# Antibody Fv designs against a Haloarcula output domain protein

A phenylalanine on a β-strand, flanked by a serine and a glutamate, marks this site on a halobacterial output domain-containing protein from Haloarcula. The sequence shown may be a single domain of it.

Target: MSGTEDGGEVVDSVTEPYESITEVLVRAVSTASDCDPIDLPPLAETVDADVLEALFPAPDSDLTVSFEFAGMDIVLQSPATVYVQRVSLPE

Starting Fv: VH: QVQLVQSGAEVKKPGSSVKVSCKASGGTFSKYAVSWVRQAPGQGLEWMGGILPLIDKANYAQKFQGRVTITADESTSTAYMELSSLRSEDTAVYYCARPNELSIYSGLEVWGKGTTVTVSS VL: QSVLTQPPSVSAAPGQKVTISCSGSSSNKGRLYASWYQQLPGTAPKLLIYDTKKADSGIPDRFSGSKSGTSATLGITGLQTGDEADYYCGTNEDALGLYAVFGGGTKLTVL

Folding the sequences together gives this model.
């Protein structure tokens, strides 16, 4: 079971020309939290989606963006990969 | 590695404008938000605004909206801050600074040495 | 826009410990991701701490950051006269770090 995730709970990427980074982000968080997308907090309360979509996909840039959304640690990595993992508690 | 080199001190009359430059050298320019932070004599740090050059996105503190214009020139790796309608209260040291990442967690890791702007008589 | 509140001054003797608090605004129900800056007289601010981590390995271990709810704390142990400076907290107001705000600053005096 383990070993298919790259250091986190969910890894997802923009793979279709009609997908946006924000759609993939919401999908990845929905999967990681086992929540329907409509039950997630509004993304706009966390980040400006227009800025994310202006930044990604970033095929010609080495770009990393990180923040917290819906109780998860999010990393966006160029060209258009989303990493989602649960917020870690202090050891 | 990256250094932020700012333009020299300026003396300005009230009502005029000042444009301060901030050149990044020794590192990547376009993917990090460059902030402008000022400090009046004996006062604290005040964030004025910033720019993310990669997408040409400028952001402003509400206090400075309408008086400040922040721009970037990717070809010279230089950010600019222009403050108009200067008053004596605008006398301050103006810093540029940037983080080493785009995240809510980041701090302003790299600072220029500051540009003194004096508004008098 | 958030307001960060710091005490205007703190003081302690050499060798002692001091803490400096930073509190978010009343609208702040989330977590505070605080950065801490040291400003020695006549110099640019220097980042010490971001989100409870030291900014680099050259920062002495006697500087530490912690957080709880909408508050953050800078701790300095083993105080030295060279620690006498102004200390600012700062935070990002957006997820990408495109908007920032600073606290009013705290003057540390080492007596």
């Amino acid at each position: 079971m383990s070993g298919t995730e790259d250091g986190g709970e969910v890894v997802d990427s923009v793979t279709e020309p009609y997908e946006s980074i924000t759609e993939v982000l919401v999908r990845a968080v929905s999967t990681a939290s086992d929540c329907d997308p409509i039950d997630l907090p509004p993304l706009a309360e966390t980040v400006d989606a227009d800025v994310l979509e202006a930044l990604f996909p970033a095929p010609d840039s080495d770009l990393t963006v990180s923040f917290e959304f819906a109780g998860m640690d999010i990393v966006l990595q160029s060209p258009a990969t989303v990493y989602v993992q649960r917020v870690s508690l202090p050891e | 590695q990256v250094q932020l080199v700012q333009s020299g001190a300026e003396v300005k009359k009230p009502g005029s404008s000042v444009k301060v430059s901030c050149k990044a050298s020794g590192g990547t320019f376009s993917k990090y938000a460059v902030s402008w932070v000022r400090q009046a004599p004996g006062q604290g740090l005040e964030w004025m605004g910033g720019i993310l050059p990669l997408i040409d996105k400028a952001n402003y503190a509400q206090k400075f909206q309408g008086r400040v214009t922040i721009t970037a020139d990717e070809s010279t790796s230089t950010a600019y801050m222009e403050l108009s309608s200067l008053r004596s209260e605008d006398t301050a040291v103006y810093y540029c600074a940037r983080p080493n990442e785009l995240s809510i967690y980041s701090g302003l890791e790299v600072w220029g040495k500051g540009t003194t702007v004096t508004v008098s008589s | 826009q958030s307001v960060l509140t710091q005490p205007p001054s703190v003081s302690a003797a050499p060798g002692q410990k001091v803490t400096i608090s930073c509190s978010g605004s009343s609208s702040n129900k989330g977590r505070l991701y605080a950065s801490w800056y040291q400003q020695l007289p006549g110099t640019a601010p220097k980042l010490l701490i971001y989100d409870t981590k030291k900014a680099d390995s050259g920062i002495p271990d006697r500087f530490s950051g912690s957080k709880s709810g909408t508050s953050a704390t800078l701790g300095i142990t083993g105080l030295q006269t060279g620690d006498e400076a102004d200390y600012y907290c700062g935070t990002n107001e957006d997820a990408l770090g495109l908007y920032a705000v600073f606290g009013g600053g705290t003057k540390l005096t080492v007596l």

The structures and binding effects described here, however plausible, were computed and never measured. Numbering is sequential along each chain. Antibody residues are marked VH or VL, and all others belong to the target.

At the start, CDR-H3 lay along the Val65–Phe67 strand, hydrogen-bonding to the Ser66 backbone and reaching Asp73. CDR-H2 covered helical Val51, Ala54 and Leu55, CDR-L1 met Glu68, and CDR-L3 packed between the helices and the strand. Each design was compared with the best so far, called the working design.

1. VH Ile104Asn/Tyr105Arg with VL Asn28Lys was predicted to bind far more weakly. Both VH residues had packed on Phe67, with VH Ile104 also pairing with the Ser66 backbone and VH Tyr105 hydrogen-bonding to Asp73. VL Asn28 had no regular partner. No reliable pose emerged, so the loss could not be traced to one mutation.

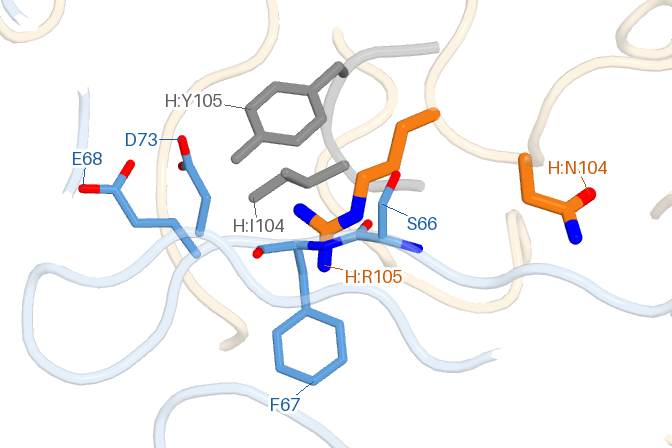
VH Tyr105Arg/Ile104Asn laid onto the earlier pose by Ser66, Phe67, Glu68 and Asp73, with old side chains gray, new ones orange and target residues blue. Each close-up shows one of several predicted models, with close polar atoms joined by dashes; the text goes by what most predictions agree on, which may be fewer bonds.

2. VH Ile55Thr/Tyr105Arg with VL Arg31Lys left predicted affinity about the same. VH Arg105 traded Phe67 packing for a salt bridge to Asp73, and VL Lys31 preserved the bridge to Glu68. The smaller VH Thr55 only grazed the helix, and VH Ile104 lost its strand contacts. Gains elsewhere, including a bridge from VH Lys57 to Asp48, may have offset the losses. The working design stood.

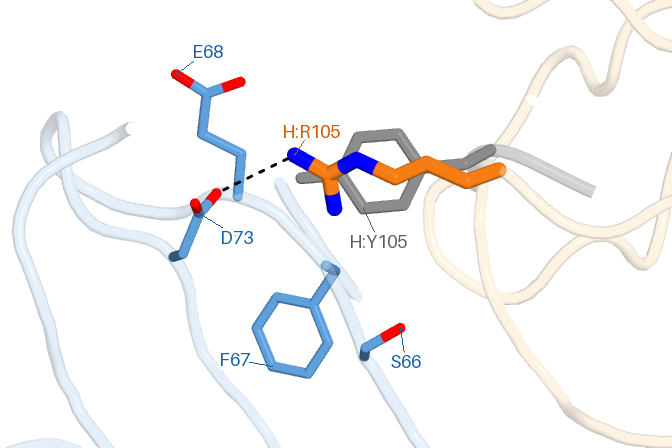
VH Tyr105Arg with Ser66, Phe67, Glu68 and Asp73.

3. VH Leu52Tyr/Leu102Phe was expected to hurt. In CDR-H3, VH Phe102 kept its backbone bond to Ser66 and extended its packing from Val65 to Leu55 and Leu63. In CDR-H2, however, VH Tyr52 lay on Val51 instead of Leu55, and VH Ile55 lost Ala54 and Leu55. Together the larger rings may have crowded CDR-H2 out of its fit.

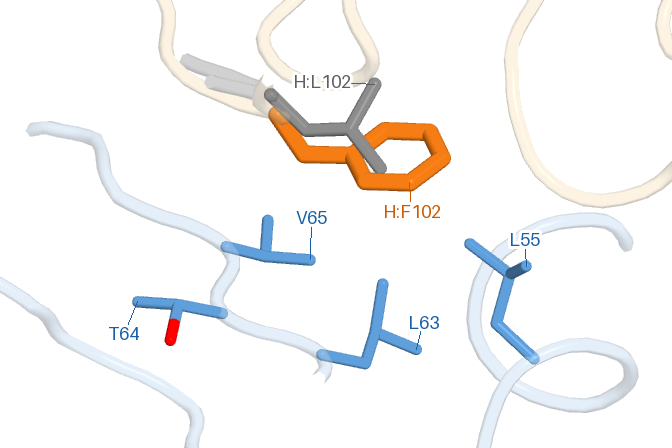
VH Leu102Phe among Leu55, Leu63, Thr64 and Val65.

4. With VH Glu101Gln and VL Arg31Tyr, predicted affinity was lower. VH Glu101 had merely brushed Ser66, whereas VL Arg31 had formed a salt bridge with Glu68. Neither replacement held a lasting contact. Losing the charge pair is the likelier cause, though it was not tested alone.

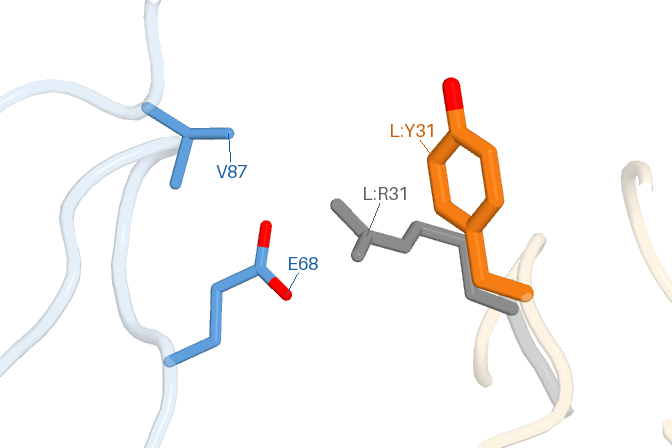
VL Arg31Tyr near Glu68 and Val87.

5. VH Ser103Glu/Tyr105Trp with VL Tyr33Glu was predicted to bind much more weakly. The original residues had contacted Ser66, Phe67 and Asp73 through VH, and Glu68 through VL Tyr33. The variant could not be placed with confidence. Adding carboxylates beside an acidic patch plausibly caused repulsion, and the bulky tryptophan may have contributed.

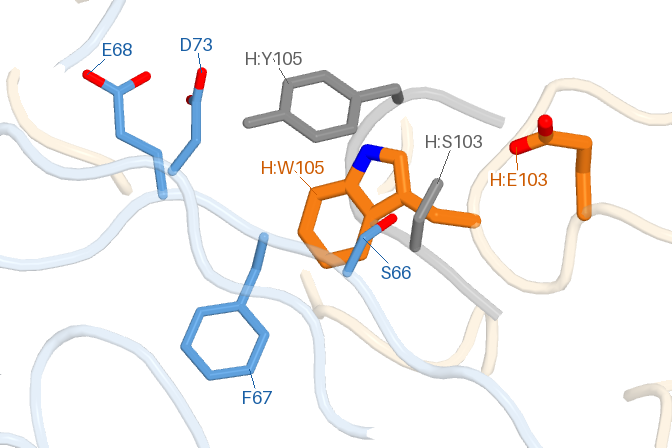
VH Tyr105Trp/Ser103Glu laid onto the earlier pose by Ser66, Phe67, Glu68 and Asp73.

6. VH Leu52Ser with VL Arg31Tyr/Leu96Gly was expected to hurt badly. VL Leu96 in CDR-L3 had nestled among Val47, Val51, Leu52 and Val65, while VH Leu52 covered Leu55. Glycine and serine offer little to such nonpolar surfaces, and tyrosine cannot form the salt bridge to Glu68. The combined losses may explain why no dependable pose was found.

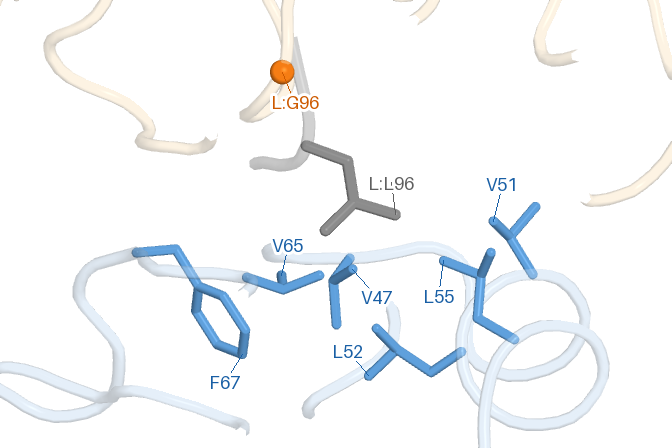
VL Leu96Gly laid onto the earlier pose among Val47, Val51, Leu52, Leu55, Val65 and Phe67.

7. VH Tyr105Asn made little difference to predicted affinity. The short amide kept neither the Phe67 packing nor the Asp73 hydrogen bond. VH Ile104 also lost its strand contacts, and VL Leu96 left Val65. The contacts do not explain why this cost so little, but the tyrosine appeared dispensable. The starting Fv remained the working design.

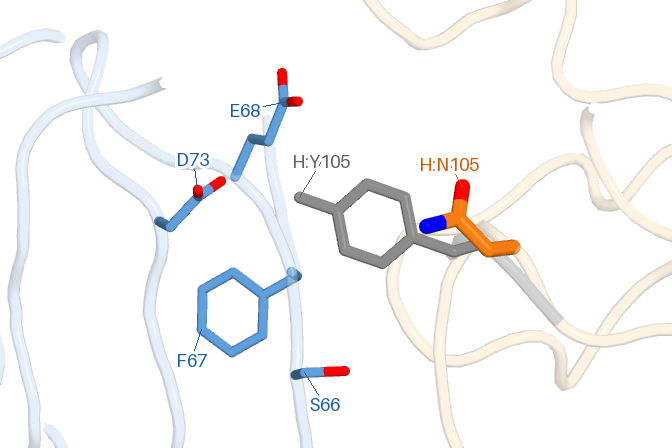
VH Tyr105Asn with Ser66, Phe67, Glu68 and Asp73.

8. VH Pro99Leu/Ile104Asn was predicted to bind more tightly. VH Asn104 still packed on Phe67 and hydrogen-bonded to the Glu68 backbone in place of the Ser66 backbone. VL Ala95 gained a backbone bond with Thr46, and VL Leu96 reached Phe67. A polar side chain may suit the exposed strand backbone. VH position 99 made no persistent contact either way, but removing proline could have reshaped CDR-H3, so the credit was unresolved. Both mutations entered the working design.

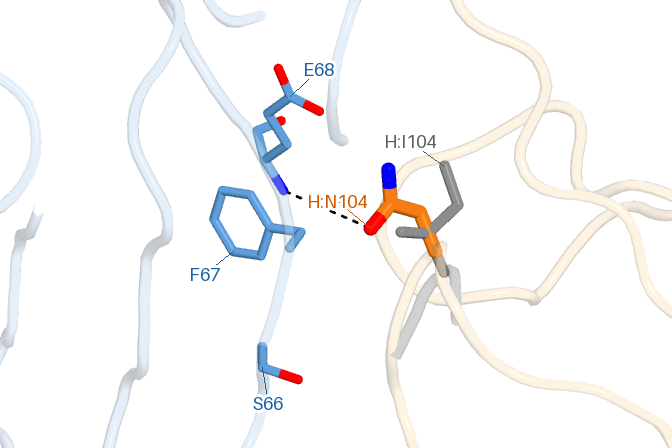
VH Ile104Asn beside Ser66, Phe67 and Glu68.

9. VL Asn28Lys left predicted binding essentially unchanged. The lysine reached from CDR-L1 to the Glu45 backbone, where asparagine had found no stable partner. A peripheral hydrogen bond from a flexible side chain may gain little over one to water. The mutation was not kept.

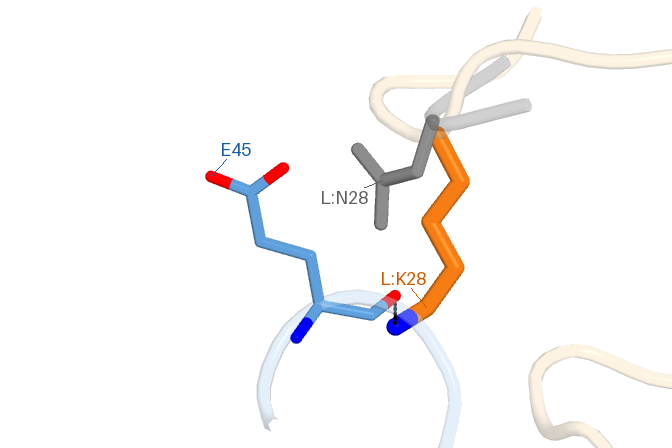
VL Asn28Lys and Glu45.

10. For VH Glu101Asp/Leu102Ile/Asn104Ile, predicted affinity was lower. VH Asp101 only skimmed Thr64 and Ser66, and VH Ile102 kept the leucine's Val65 packing and Ser66 backbone bond. The clearest change was at VH Ile104, which stayed on Phe67 but lost the hydrogen bond to Glu68. That made it the main suspect, although the other mutations could have contributed.

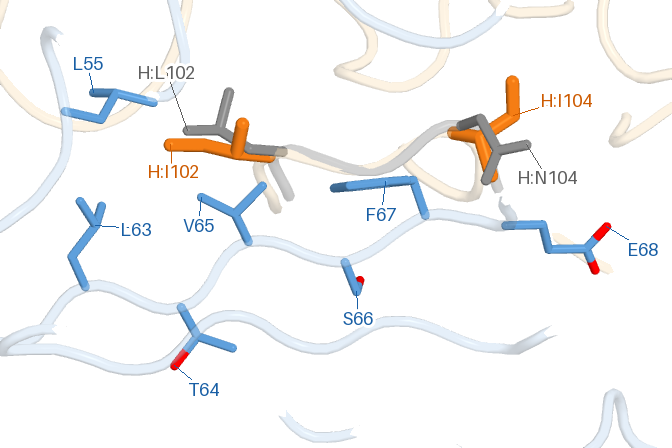
VH Leu102Ile/Asn104Ile with Leu55 and the strand from Leu63 to Glu68.

11. VH Ala58Thr/Tyr105Arg with VL Lys29Ser was expected to help. VH Arg105 exchanged the tyrosine's packing on Ser66 and Phe67 and its Asp73 hydrogen bond for salt bridges to both Glu68 and Asp73. The other mutated positions had no consistent target contact. VL Asn28 gained a bond to the Thr46 backbone as VL Ala95 lost one, and VL Leu96 left Val51. Charge complementarity is a reasonable explanation, but arginine was not tested alone and had brought no net gain in design 2. All three mutations were carried forward.

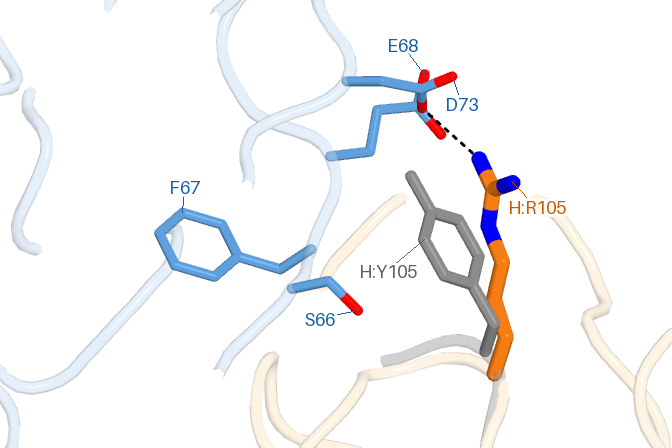
VH Tyr105Arg with Ser66, Phe67, Glu68 and Asp73.

12. VH Leu52Ile/Leu102Val with VL Tyr33Arg was predicted to bind far more weakly. The leucines had packed on Leu55 and Val65, and VL Tyr33 had hydrogen-bonded to Glu68. Without a trustworthy pose, the cause stayed open. The β-branched replacements may have fitted poorly, or another arginine may have crowded those already around Glu68.

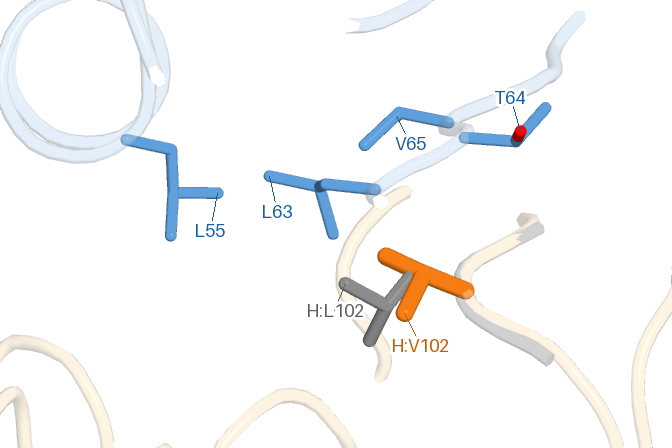
VH Leu102Val by Leu55, Leu63, Thr64 and Val65.

13. VH Ser103Tyr with VL Tyr33Glu gave much lower predicted affinity. In the working design, VH Ser103 hydrogen-bonded to both the backbone and side chain of Ser66, and VL Tyr33 to Glu68. The variant had no convincing pose. A large ring tight against the strand and an acid facing Glu68 were both plausible causes.

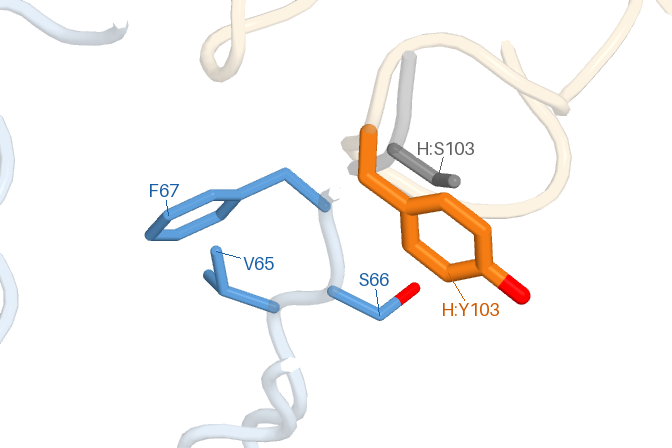
VH Ser103Tyr laid onto the earlier pose by Val65, Ser66 and Phe67.

14. VH Asn104Ile was expected to hurt greatly. By now the asparagine's only regular contact was packing on Phe67. Isoleucine kept this and added a backbone bond with Ser66, while VL Leu96 regained Val51. However, VH Ser103 lost its hydrogen bonds to Ser66, and VL Asn28 its bond to Thr46. This single mutation suggested that a small polar residue here helps seat its neighbor against the strand.

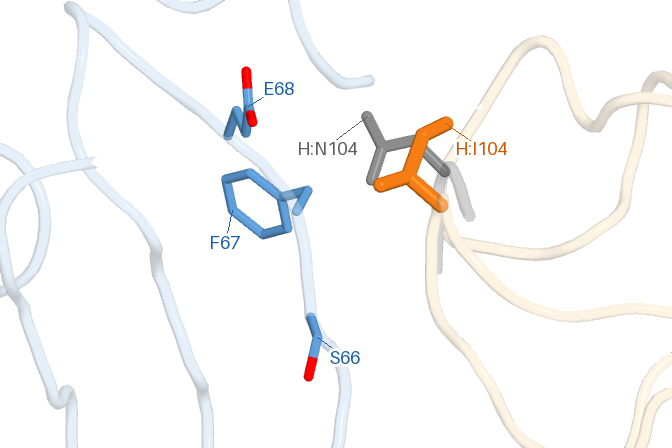
VH Asn104Ile beside Ser66, Phe67 and Glu68.

15. VH Asn104Trp/Arg105His with VL Tyr33His was predicted to bind much more weakly. VH Trp104 spread over Thr46, Phe67 and Glu68 and paired with the Ser66 backbone. Yet VH His105 only packed on Glu68, without the arginine's salt bridges, and VL His33 scarcely reached it. VH Ser103 lost its bond to the Ser66 backbone, and VL Ala95 left Thr46 and Val47. The added aromatic surface apparently could not repay these losses.

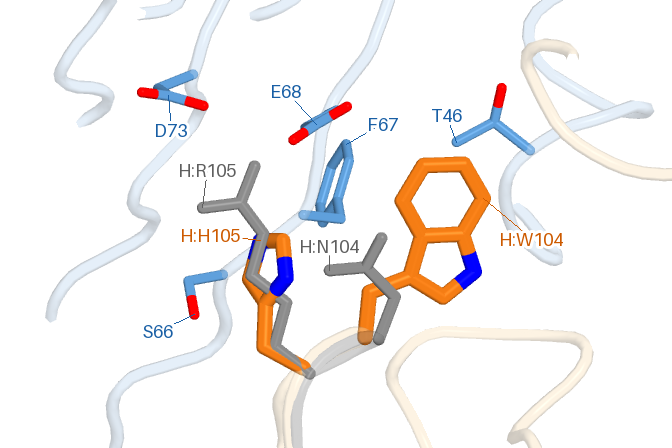
VH Asn104Trp/Arg105His with Thr46, Ser66, Phe67, Glu68 and Asp73.

16. With VH Ser103Ile alone, predicted affinity was far lower. Isoleucine lacks the hydroxyl that suited hydrogen bonding with Ser66, and it adds branched bulk close to the strand. No pose could be assigned with confidence. Together with the glutamate and tyrosine variants, this suggested that the position needs a small polar residue.

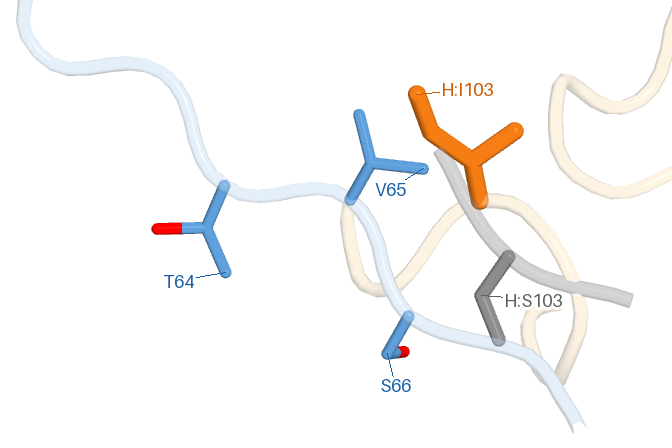
VH Ser103Ile laid out beside Thr64, Val65 and Ser66.

17. VH Asn104Asp was predicted to bind more tightly. Aspartate retained the Phe67 packing and added hydrogen bonds to the backbones of Ser66 and Glu68. VH Arg105 lost its bridge to Glu68 but kept Asp73, and VL Asn28 lost its bond to Thr46. A short carboxylate is a good acceptor for a backbone NH, which may have outweighed the nearby negative charge. This became the working design.

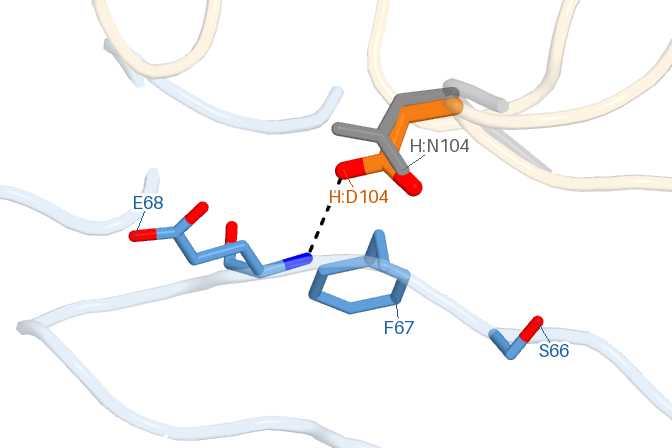
VH Asn104Asp beside Ser66, Phe67 and Glu68.

18. VH Leu52Tyr was expected to hurt. The ring touched Val51 as well as Leu55, and VH Lys57 gained a salt bridge to Asp48. But VH Ile55 lost Leu55 and picked up Asp50, VH Lys31 lost its bond to the Asp62 backbone, and VL Ala95 left Thr46. As in design 3, tyrosine seemed to displace its neighbors, and this time it was the only mutation.

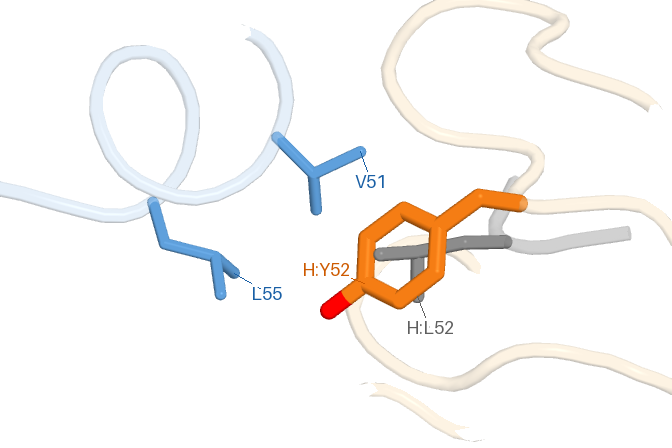
VH Leu52Tyr at Val51 and Leu55, with the old binder laid onto the new pose.

Design 17 was the best overall, carrying VH Ala58Thr/Pro99Leu/Ile104Asp/Tyr105Arg and VL Lys29Ser. It was predicted to bind far more tightly than the starting Fv, with a confidently modelled interface.

Final Fv: VH: QVQLVQSGAEVKKPGSSVKVSCKASGGTFSKYAVSWVRQAPGQGLEWMGGILPLIDKTNYAQKFQGRVTITADESTSTAYMELSSLRSEDTAVYYCARLNELSDRSGLEVWGKGTTVTVSS VL: QSVLTQPPSVSAAPGQKVTISCSGSSSNSGRLYASWYQQLPGTAPKLLIYDTKKADSGIPDRFSGSKSGTSATLGITGLQTGDEADYYCGTNEDALGLYAVFGGGTKLTVL

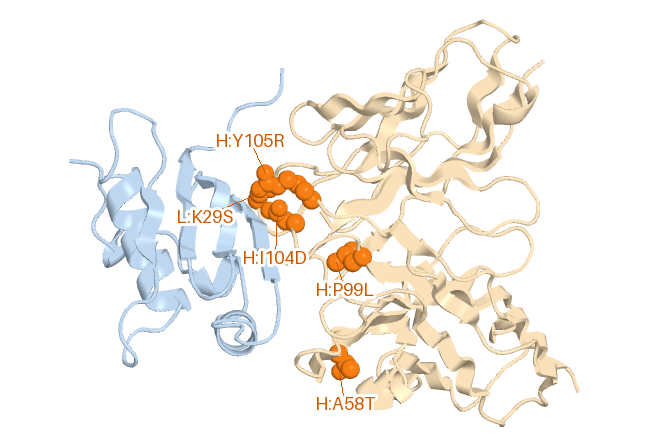
The whole final complex, with the target pale blue, the binder pale orange and side chains that differ from the start as orange spheres.

The predictions favor a binder that follows the Val65–Glu68 strand closely with CDR-H3. VH Leu102 supplies nonpolar packing and a backbone bond, VH Ser103 a small hydroxyl for Ser66, and VH position 104 a short polar side chain, with aspartate preferred to asparagine and asparagine to isoleucine. These last two positions have the firmest support, from single mutations.

Around the acidic patch, the predictions favor positive charge at VL position 31 and VL Tyr33 as a hydrogen-bond partner for Glu68. VH Arg105 suits Asp73, though that position was more forgiving. On the nonpolar surface, they favor keeping VH Leu52 and VH Ile55 against the helix, with VL Ala95 and VL Leu96 between the helices and the strand. Much of this rests on contacts and combined mutations.

The predictions argue against larger residues at VH position 103, hydrophobic bulk at VH position 104 and tyrosine at VH position 52. Every design that replaced VL Tyr33 or removed the charge at VL position 31 also had lower predicted affinity, always alongside other mutations. A bigger side chain with more contacts of its own was no advantage when its neighbors lost theirs.